# Tuning a nanobody against a DUF4174 protein

Our target is a DUF4174 domain-containing protein from Oceanomicrobium pacificus. The site we are looking at combines a helical face with neighbouring loops, mixing hydrophobic and charged side chains.

Here is the target: MEVLRVKILAPALALLLAFGPQIAPAQEVRQAEVPLDELVWVARPLVIFATTENDPRFRRQMELLQTRPEELALRDVQIFVDTDPDANGEMRRSLRPRGFMVVLIDKDGRVALRRPEPLRTDELVRFIDRTPLRQDEIRGN

And here is our starting binder, a 115-residue nanobody: QVQLQESGGGLVQPGGSLRLSCAASGSTGSFFYMGWYRQPPGKQREWVATIFSNGNTNYADSVKGRFAISRDNAKNTVYLQMNDLKPEDTAVYYCNAFKGGRLSWGQGTQVTVSS

Predicted complex (target, then binder):
Amino acid sequence: MEVLRVKILAPALALLLAFGPQIAPAQEVRQAEVPLDELVWVARPLVIFATTENDPRFRRQMELLQTRPEELALRDVQIFVDTDPDANGEMRRSLRPRGFMVVLIDKDGRVALRRPEPLRTDELVRFIDRTPLRQDEIRGN
Amino acid sequence: QVQLQESGGGLVQPGGSLRLSCAASGSTGSFFYMGWYRQPPGKQREWVATIFSNGNTNYADSVKGRFAISRDNAKNTVYLQMNDLKPEDTAVYYCNAFKGGRLSWGQGTQVTVSS
């Protein structure tokens, strides 16, 4: 008898939560202002650094990431960009890039890949899939 | 801040066509890319198509050959021409646009494909 009264209130609260954080787009792109510690065991940050948005390597990298965005989202990749070194953003201070740089961070917070040239999406996917953390995810661990 | 507004959704029979539009305001320049996503009932949002400022386009496998993305720079508008629509194309369709290191989203337009 007592359990039924609690159940009636729970459905109303669930409806209100449906307007909370919506399911974000599979491929969110954010400014690299988030502390890396907040992403540990949440995501694989892919951080794209350049000195300007007009850098041809930056533009090429963003084109490549839009080729198959679902593949990156399935691996919990979140994309962060920083094209303004003068703003001295949080991830720039932590990772200290020079010029154009692509940095992939695994879910354990360790830098897995650092490249001064654009990466293809299929190259990124293959790299992630060979990591121990990704192998554990595939096995259901 | 860039504001995006989708339009052109509605109810259509299988095999029919719709053209979605996404009008951008709050920006005076062209976007590096614009795109379409969709969220089917009870599912996560999925990518549909992207168009870049150089005219290059990419499509999800599920819509290749049926959908065409295009843009009109003079009107700051991106379009999605959807042909040979199927019940599985039923979703809320969202546009997005990338400029200045930021990705902006529209509010969505409902597309329902049913007999």

Numbering runs sequentially along each chain, with no antibody scheme. All structures and binding effects are model predictions, so experiments might tell a different story.

At the outset, the binder's CDR1 and CDR2 face the target's helical surface from Arg59 to Gln66, while CDR3 reaches Val29, Gln31, Glu53 and Phe58. We compare each candidate with the parent sequence, meaning the best design so far. Changes are always in the binder, and the residues they touch are the target's.

## Phe32 to Ile

We begin in CDR1, where Phe32, lying against Arg59 and Met62, becomes Ile. The result is a gain in predicted affinity, and this becomes the parent sequence.

Ile32 touches Arg59 and Glu63, and the binder shifts. Its Tyr33 now meets Met62 and its Asn58 hydrogen-bonds to Thr67's backbone, while its Gly100 loses a bond to Glu53. A more compact hydrophobic group may let the loop settle better.

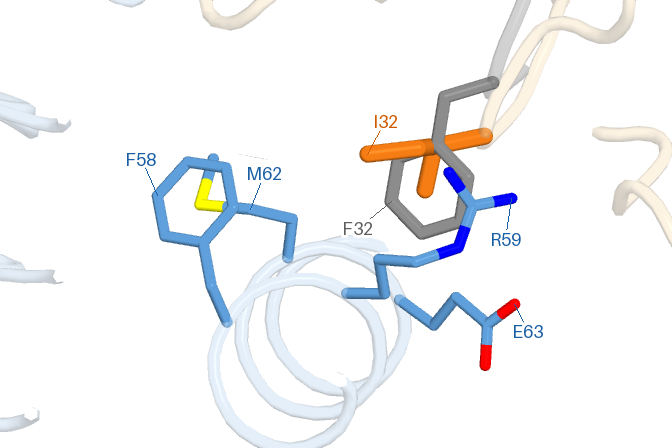
Phe32 to Ile near the target's Arg59, Met62 and Glu63, with the old side chain gray, the new one orange and target residues blue. Each close-up shows one of several predicted models, with close polar atoms joined by dashes; the text counts only contacts that most of the models share.

## Phe52 to Leu and Leu103 to Gln

Phe52 in CDR2, which rests on Glu63 and Gln66, becomes Leu. Leu103 in CDR3, against Glu28 and Val29, becomes Gln. This candidate is expected to bind more tightly than the parent sequence, and we keep both changes.

Leu52 retains Glu63, and Gln103 retains Val29. The binder's Thr50 gains a hydrogen bond to Gln66, perhaps using room the ring vacates, while its Asn58 loses the bond to Thr67. We cannot divide the credit between the changes.

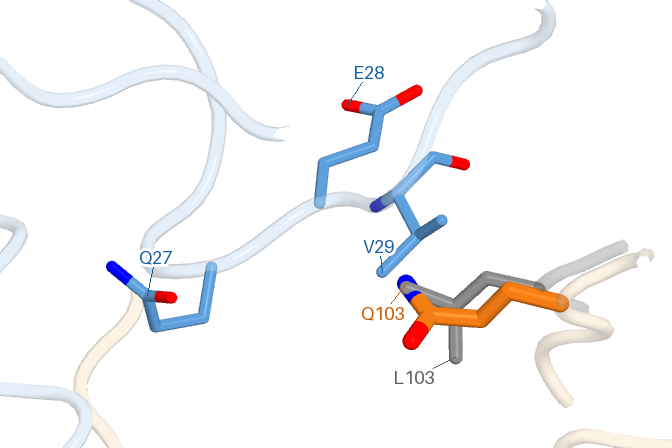
Leu103 to Gln beside the target's Gln27, Glu28 and Val29.

## Gly101 to Ser

Gly101 in CDR3, whose backbone hydrogen-bonds to Gln31, becomes Ser. Computationally, this binder compares favorably with the parent sequence and takes its place.

Ser101 keeps that bond, adds backbone and side-chain bonds to Glu53, and nestles against Phe58 and Thr83. The binder's Gln103 also bonds to Val29's backbone. A small polar side chain seems to fill space that glycine leaves empty.

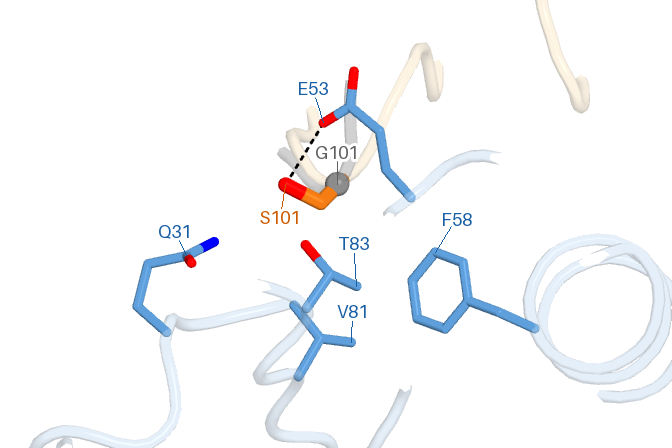
Gly101 to Ser among the target's Gln31, Glu53, Phe58 and Thr83.

## Tyr33 to Ser and Ser101 to Gly

Tyr33 in CDR1, which lies on Met62 and Gln66 and hydrogen-bonds to the latter, becomes Ser. Ser101 returns from its niche by Glu53 to being Gly. Under these changes, predicted affinity falls sharply, so the parent sequence stays.

Both new residues only graze the target. The binder's Thr50 also loses Gln66, and its Phe98 loses Phe58. Trimming both side chains probably loosens two parts of the interface at once.

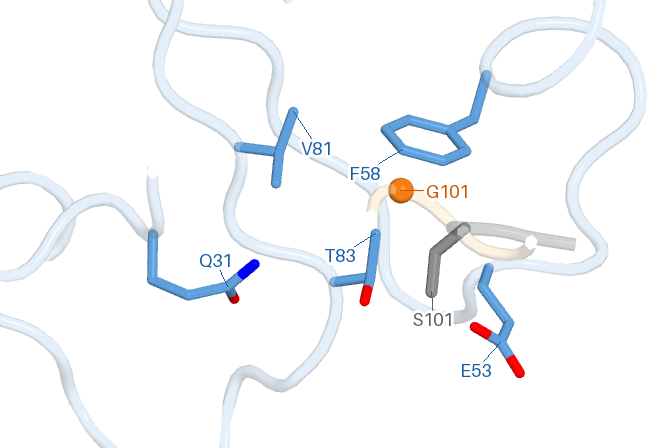
Ser101 to Gly, with the target's Gln31, Glu53, Phe58 and Thr83.

## Ile32 to Ser

Ile32, which now leans on Arg59, becomes Ser. Think of this as a major downgrade to predicted binding, and one we leave behind.

No reliable pose emerges, so we have no new contacts to read. Serine may be too small and polar to cover the hydrocarbon stem of the arginine.

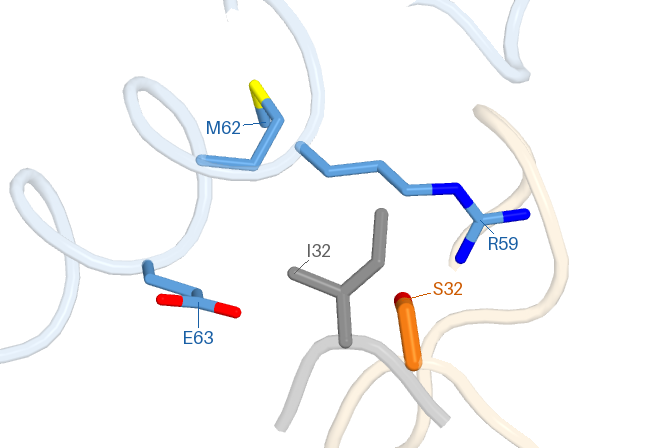
Ile32 to Ser near the target's Arg59, Met62 and Glu63.

## Ile32 to Asp

The same Ile32, against Arg59, now becomes Asp. We get a loss of predicted affinity, and isoleucine stays.

Asp32 forms a salt bridge with Arg59, but also sits close to the negative Glu63. Repulsion and lost hydrophobic contact plausibly outweigh the attraction. Before pairing charges, look at the neighbours.

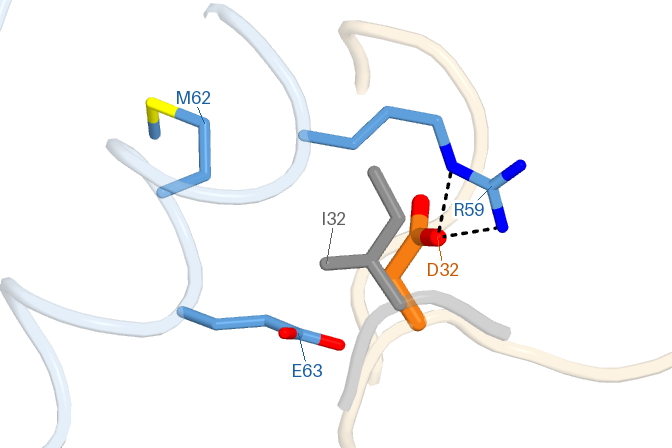
Ile32 to Asp with the target's Arg59, Met62 and Glu63.

## Thr50 to Gln

Thr50 in CDR2, which touches and hydrogen-bonds to Gln66, becomes Gln. The model says this candidate should bind less tightly than the parent sequence, so we set it aside.

Gln50 makes the same kinds of contact, so they don't explain the loss. A longer, more flexible side chain may cost more to hold still.

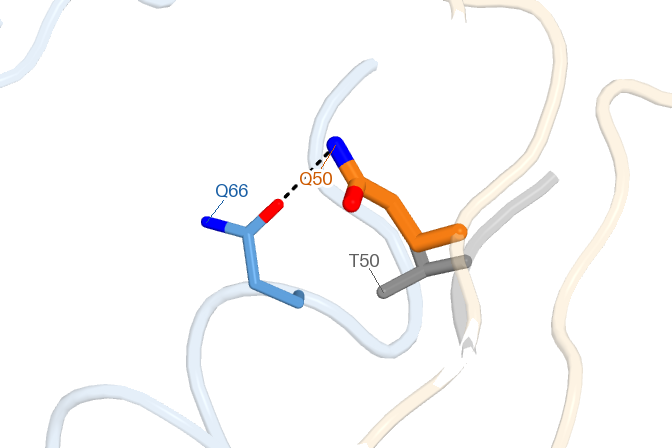
Thr50 to Gln beside the target's Gln66.

## Tyr33 to Leu and Ser101 to Leu

Leucine replaces both Tyr33, on Met62 and Gln66, and Ser101, bonded to Gln31 and Glu53. Computationally, this binder compares very unfavorably with the parent sequence, which we retain.

The model cannot place it with confidence. Both positions lose a hydroxyl, and leucine may crowd the space at 101, but either change could be responsible.

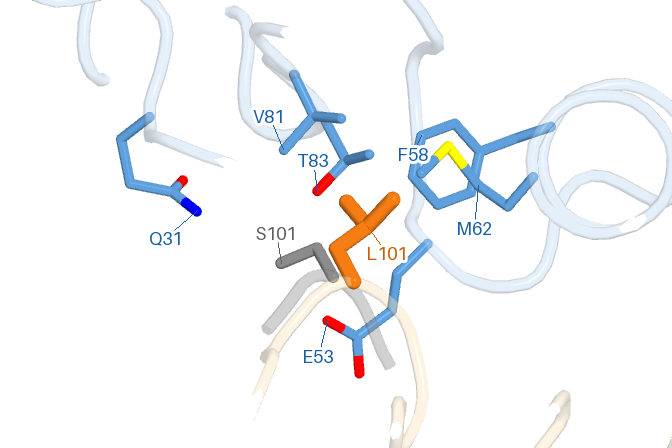
Ser101 to Leu, laid onto the earlier design's pose, near the target's Gln31, Glu53, Phe58 and Thr83.

## Tyr33 to Ser

Now Tyr33, the partner of Met62 and Gln66, becomes Ser on its own. With this change, predicted affinity drops steeply, and we keep tyrosine.

Ser33 touches Gln66 but loses the hydrogen bond and Met62. Again the binder's Thr50 lets go of Gln66 and its Phe98 of Phe58, although its Ile32 picks up Met62 and Glu63. This change alone is enough for a large loss, suggesting that the tyrosine also positions its neighbours.

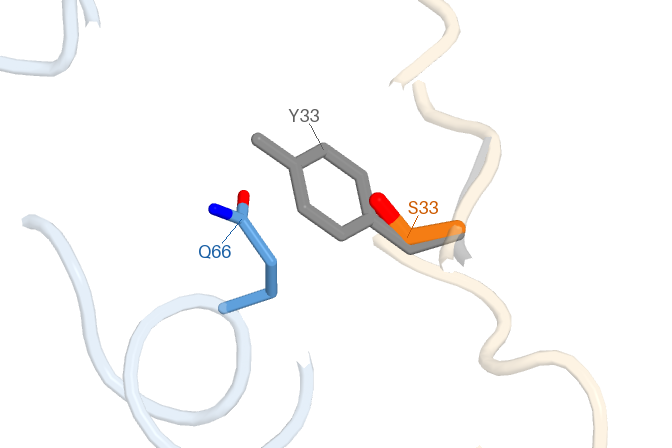
Tyr33 to Ser by the target's Gln66, with the old binder laid onto the new pose.

## Asn58 to His

Asn58 in CDR2, resting on Thr67, becomes His. Think of this as neutral for predicted binding, which leaves the parent sequence in place.

His58 still touches Thr67. The binder's Thr50 moves its hydrogen bond to Gln66's backbone, and its Tyr37 gains a bond to Gln66. Histidine seems to do asparagine's job here.

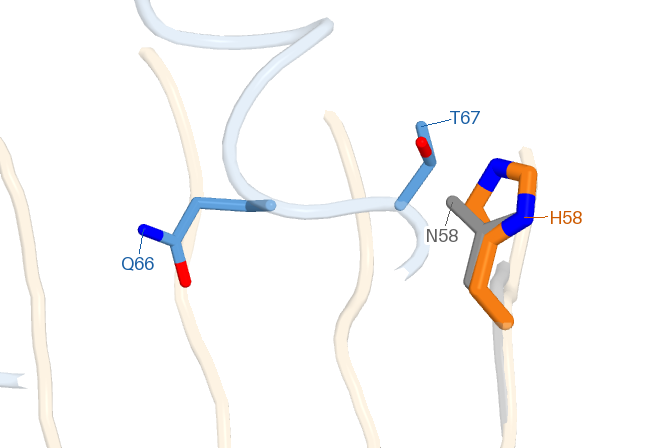
Asn58 to His near the target's Gln66 and Thr67.

## Leu52 to His and Ser53 to His

In CDR2, Leu52 leans on Glu63 and Ser53 hydrogen-bonds to it. Both become His. The outcome is a large loss of predicted affinity, and neither change is kept.

There is no dependable pose. Adjacent rings may be too bulky against this helix, though we cannot separate their effects.

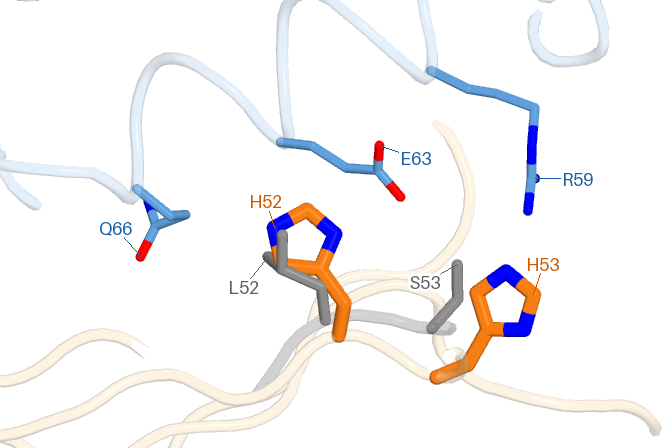
Leu52 to His and Ser53 to His, laid onto the earlier design's pose, by the target's Arg59, Glu63 and Gln66.

## Gly100 to Leu and Ser101 to Leu

Gly100 only brushes Glu53 and Phe58, while Ser101 bonds to Gln31 and Glu53. Both become Leu. This candidate is expected to bind far less tightly than the parent sequence, so we drop it.

Its placement is uncertain too. The loop may need glycine's flexibility, a small polar residue at 101, or both.

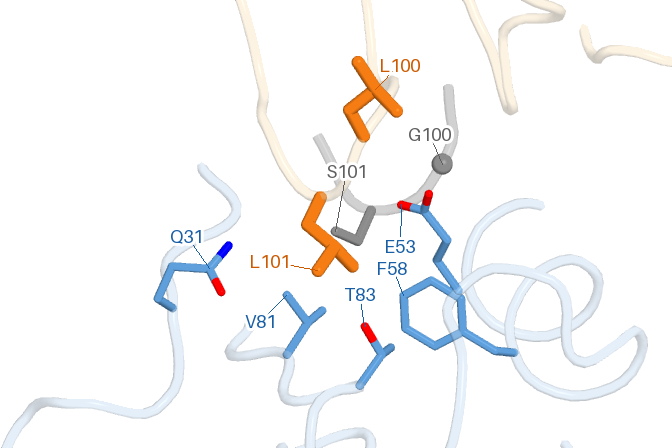
Gly100 to Leu and Ser101 to Leu near the target's Gln31, Glu53, Phe58 and Thr83.

## Ser101 to Asn

Ser101, with those bonds and its contacts to Phe58 and Thr83, becomes Asn. Computationally, the binder performs comparably to the parent sequence, and serine stays.

Asn101 keeps the backbone bond to Gln31 and still touches Phe58 and Thr83, but hydrogen-bonds to Thr83 instead of Glu53. Apparently a compact polar residue can use either partner.

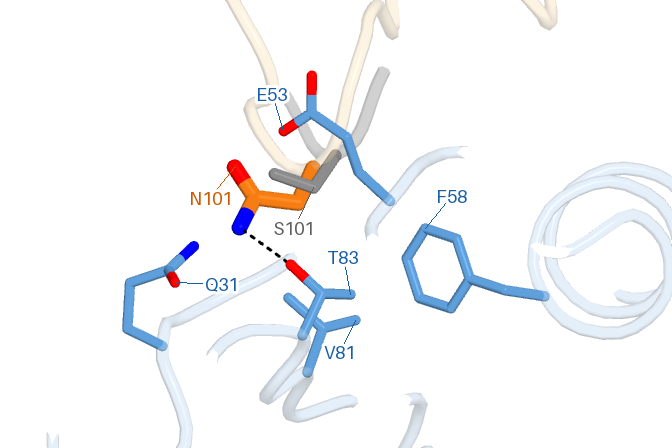
Ser101 to Asn among the target's Gln31, Glu53, Phe58 and Thr83.

## Tyr33 to Met and Tyr59 to Phe

Tyr33, on Met62 and Gln66, becomes Met. The binder's Tyr59 in CDR2, which has no lasting target contact, becomes Phe. Under this pair, predicted affinity moves far downward, and we keep neither.

Met33 touches Gln66 without a hydrogen bond and loses Met62, while Phe59 still makes no stable contact. Position 33 is the likelier cause, given the serine result, but this pair doesn't prove it.

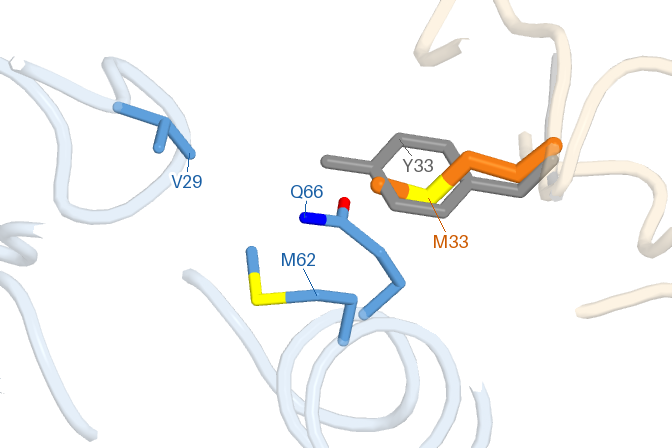
Tyr33 to Met with the target's Val29, Met62 and Gln66.

## Gln103 to Val

Gln103, which lies along Glu28 and Val29 and hydrogen-bonds to the backbone of Gln27 and Val29, becomes Val. Think of this as a downgrade to predicted binding, so glutamine remains.

The binder shifts, and Val103 meets Gln31, bonding through its backbone. The binder's Tyr33 leaves Gln66 and its Trp47 leaves Glu70. Glutamine's reach and amide probably help pin the target's loop.

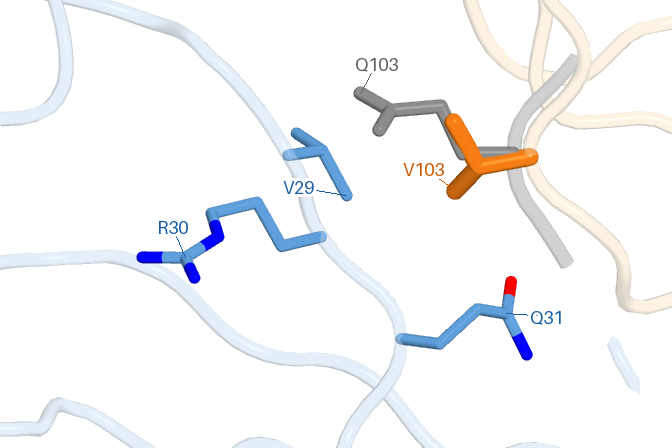
Gln103 to Val near the target's Val29, Arg30 and Gln31, with the old binder laid onto the new pose.

## Asn58 to Gln

Asn58, against Thr67, becomes Gln. We see a loss of predicted affinity, and the parent sequence stands.

Gln58 only skims Gln66 and Thr67. Since histidine is tolerated, the trouble is probably length and flexibility more than bulk.

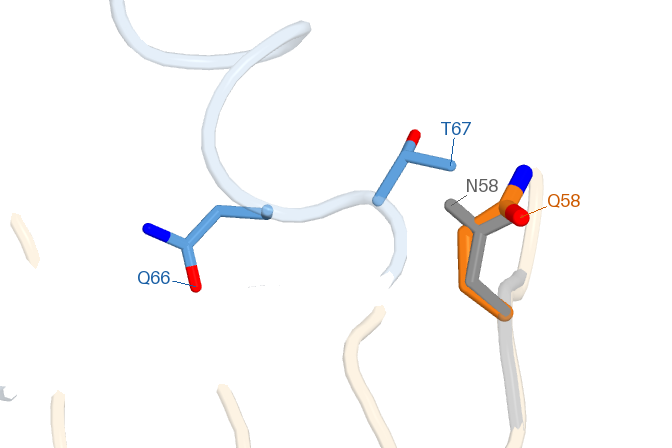
Asn58 to Gln by the target's Gln66 and Thr67, with the old binder laid onto the new pose.

## What the predictions favor

Our best design combines Phe32 to Ile, Phe52 to Leu, Gly101 to Ser and Leu103 to Gln. It is predicted to bind far better than the starting nanobody, with a confidently modelled interface.

Here is its sequence: QVQLQESGGGLVQPGGSLRLSCAASGSTGSFIYMGWYRQPPGKQREWVATILSNGNTNYADSVKGRFAISRDNAKNTVYLQMNDLKPEDTAVYYCNAFKGSRQSWGQGTQVTVSS

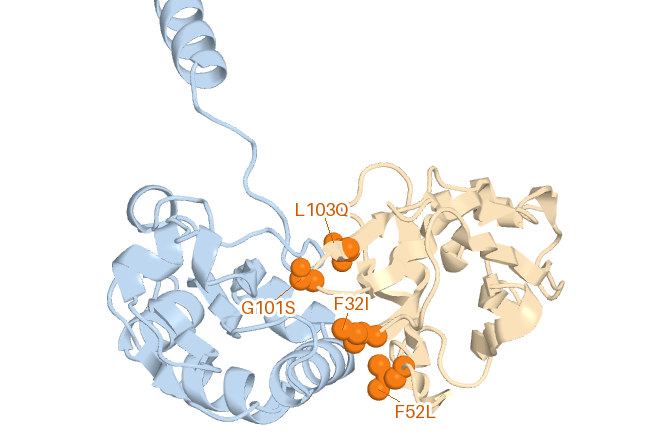
The whole final complex, with the target pale blue, the binder pale orange and side chains that differ from the start as orange spheres.

So what does this target want? On its helical face, the predictions favor a medium-sized hydrophobic residue at binder position 32 against Arg59, tyrosine at 33 spanning Met62 and Gln66, and threonine at 50 bonding to Gln66. Asparagine or histidine suits 58, by Thr67. The binder's Leu52 and Ser53 meet Glu63, and its Phe98 covers Val29, Phe58 and Met62, though none is tested alone.

Toward the target's loops, they favor serine or asparagine at binder position 101, by Phe58 and Thr83, and glutamine at 103 to engage the backbone of Gln27 and Val29.

In the binder, they argue against serine or aspartate at 32, shrinking Tyr33, glutamine at 50 or 58, valine at 103, and bulky pairs at 52 and 53 or at 100 and 101.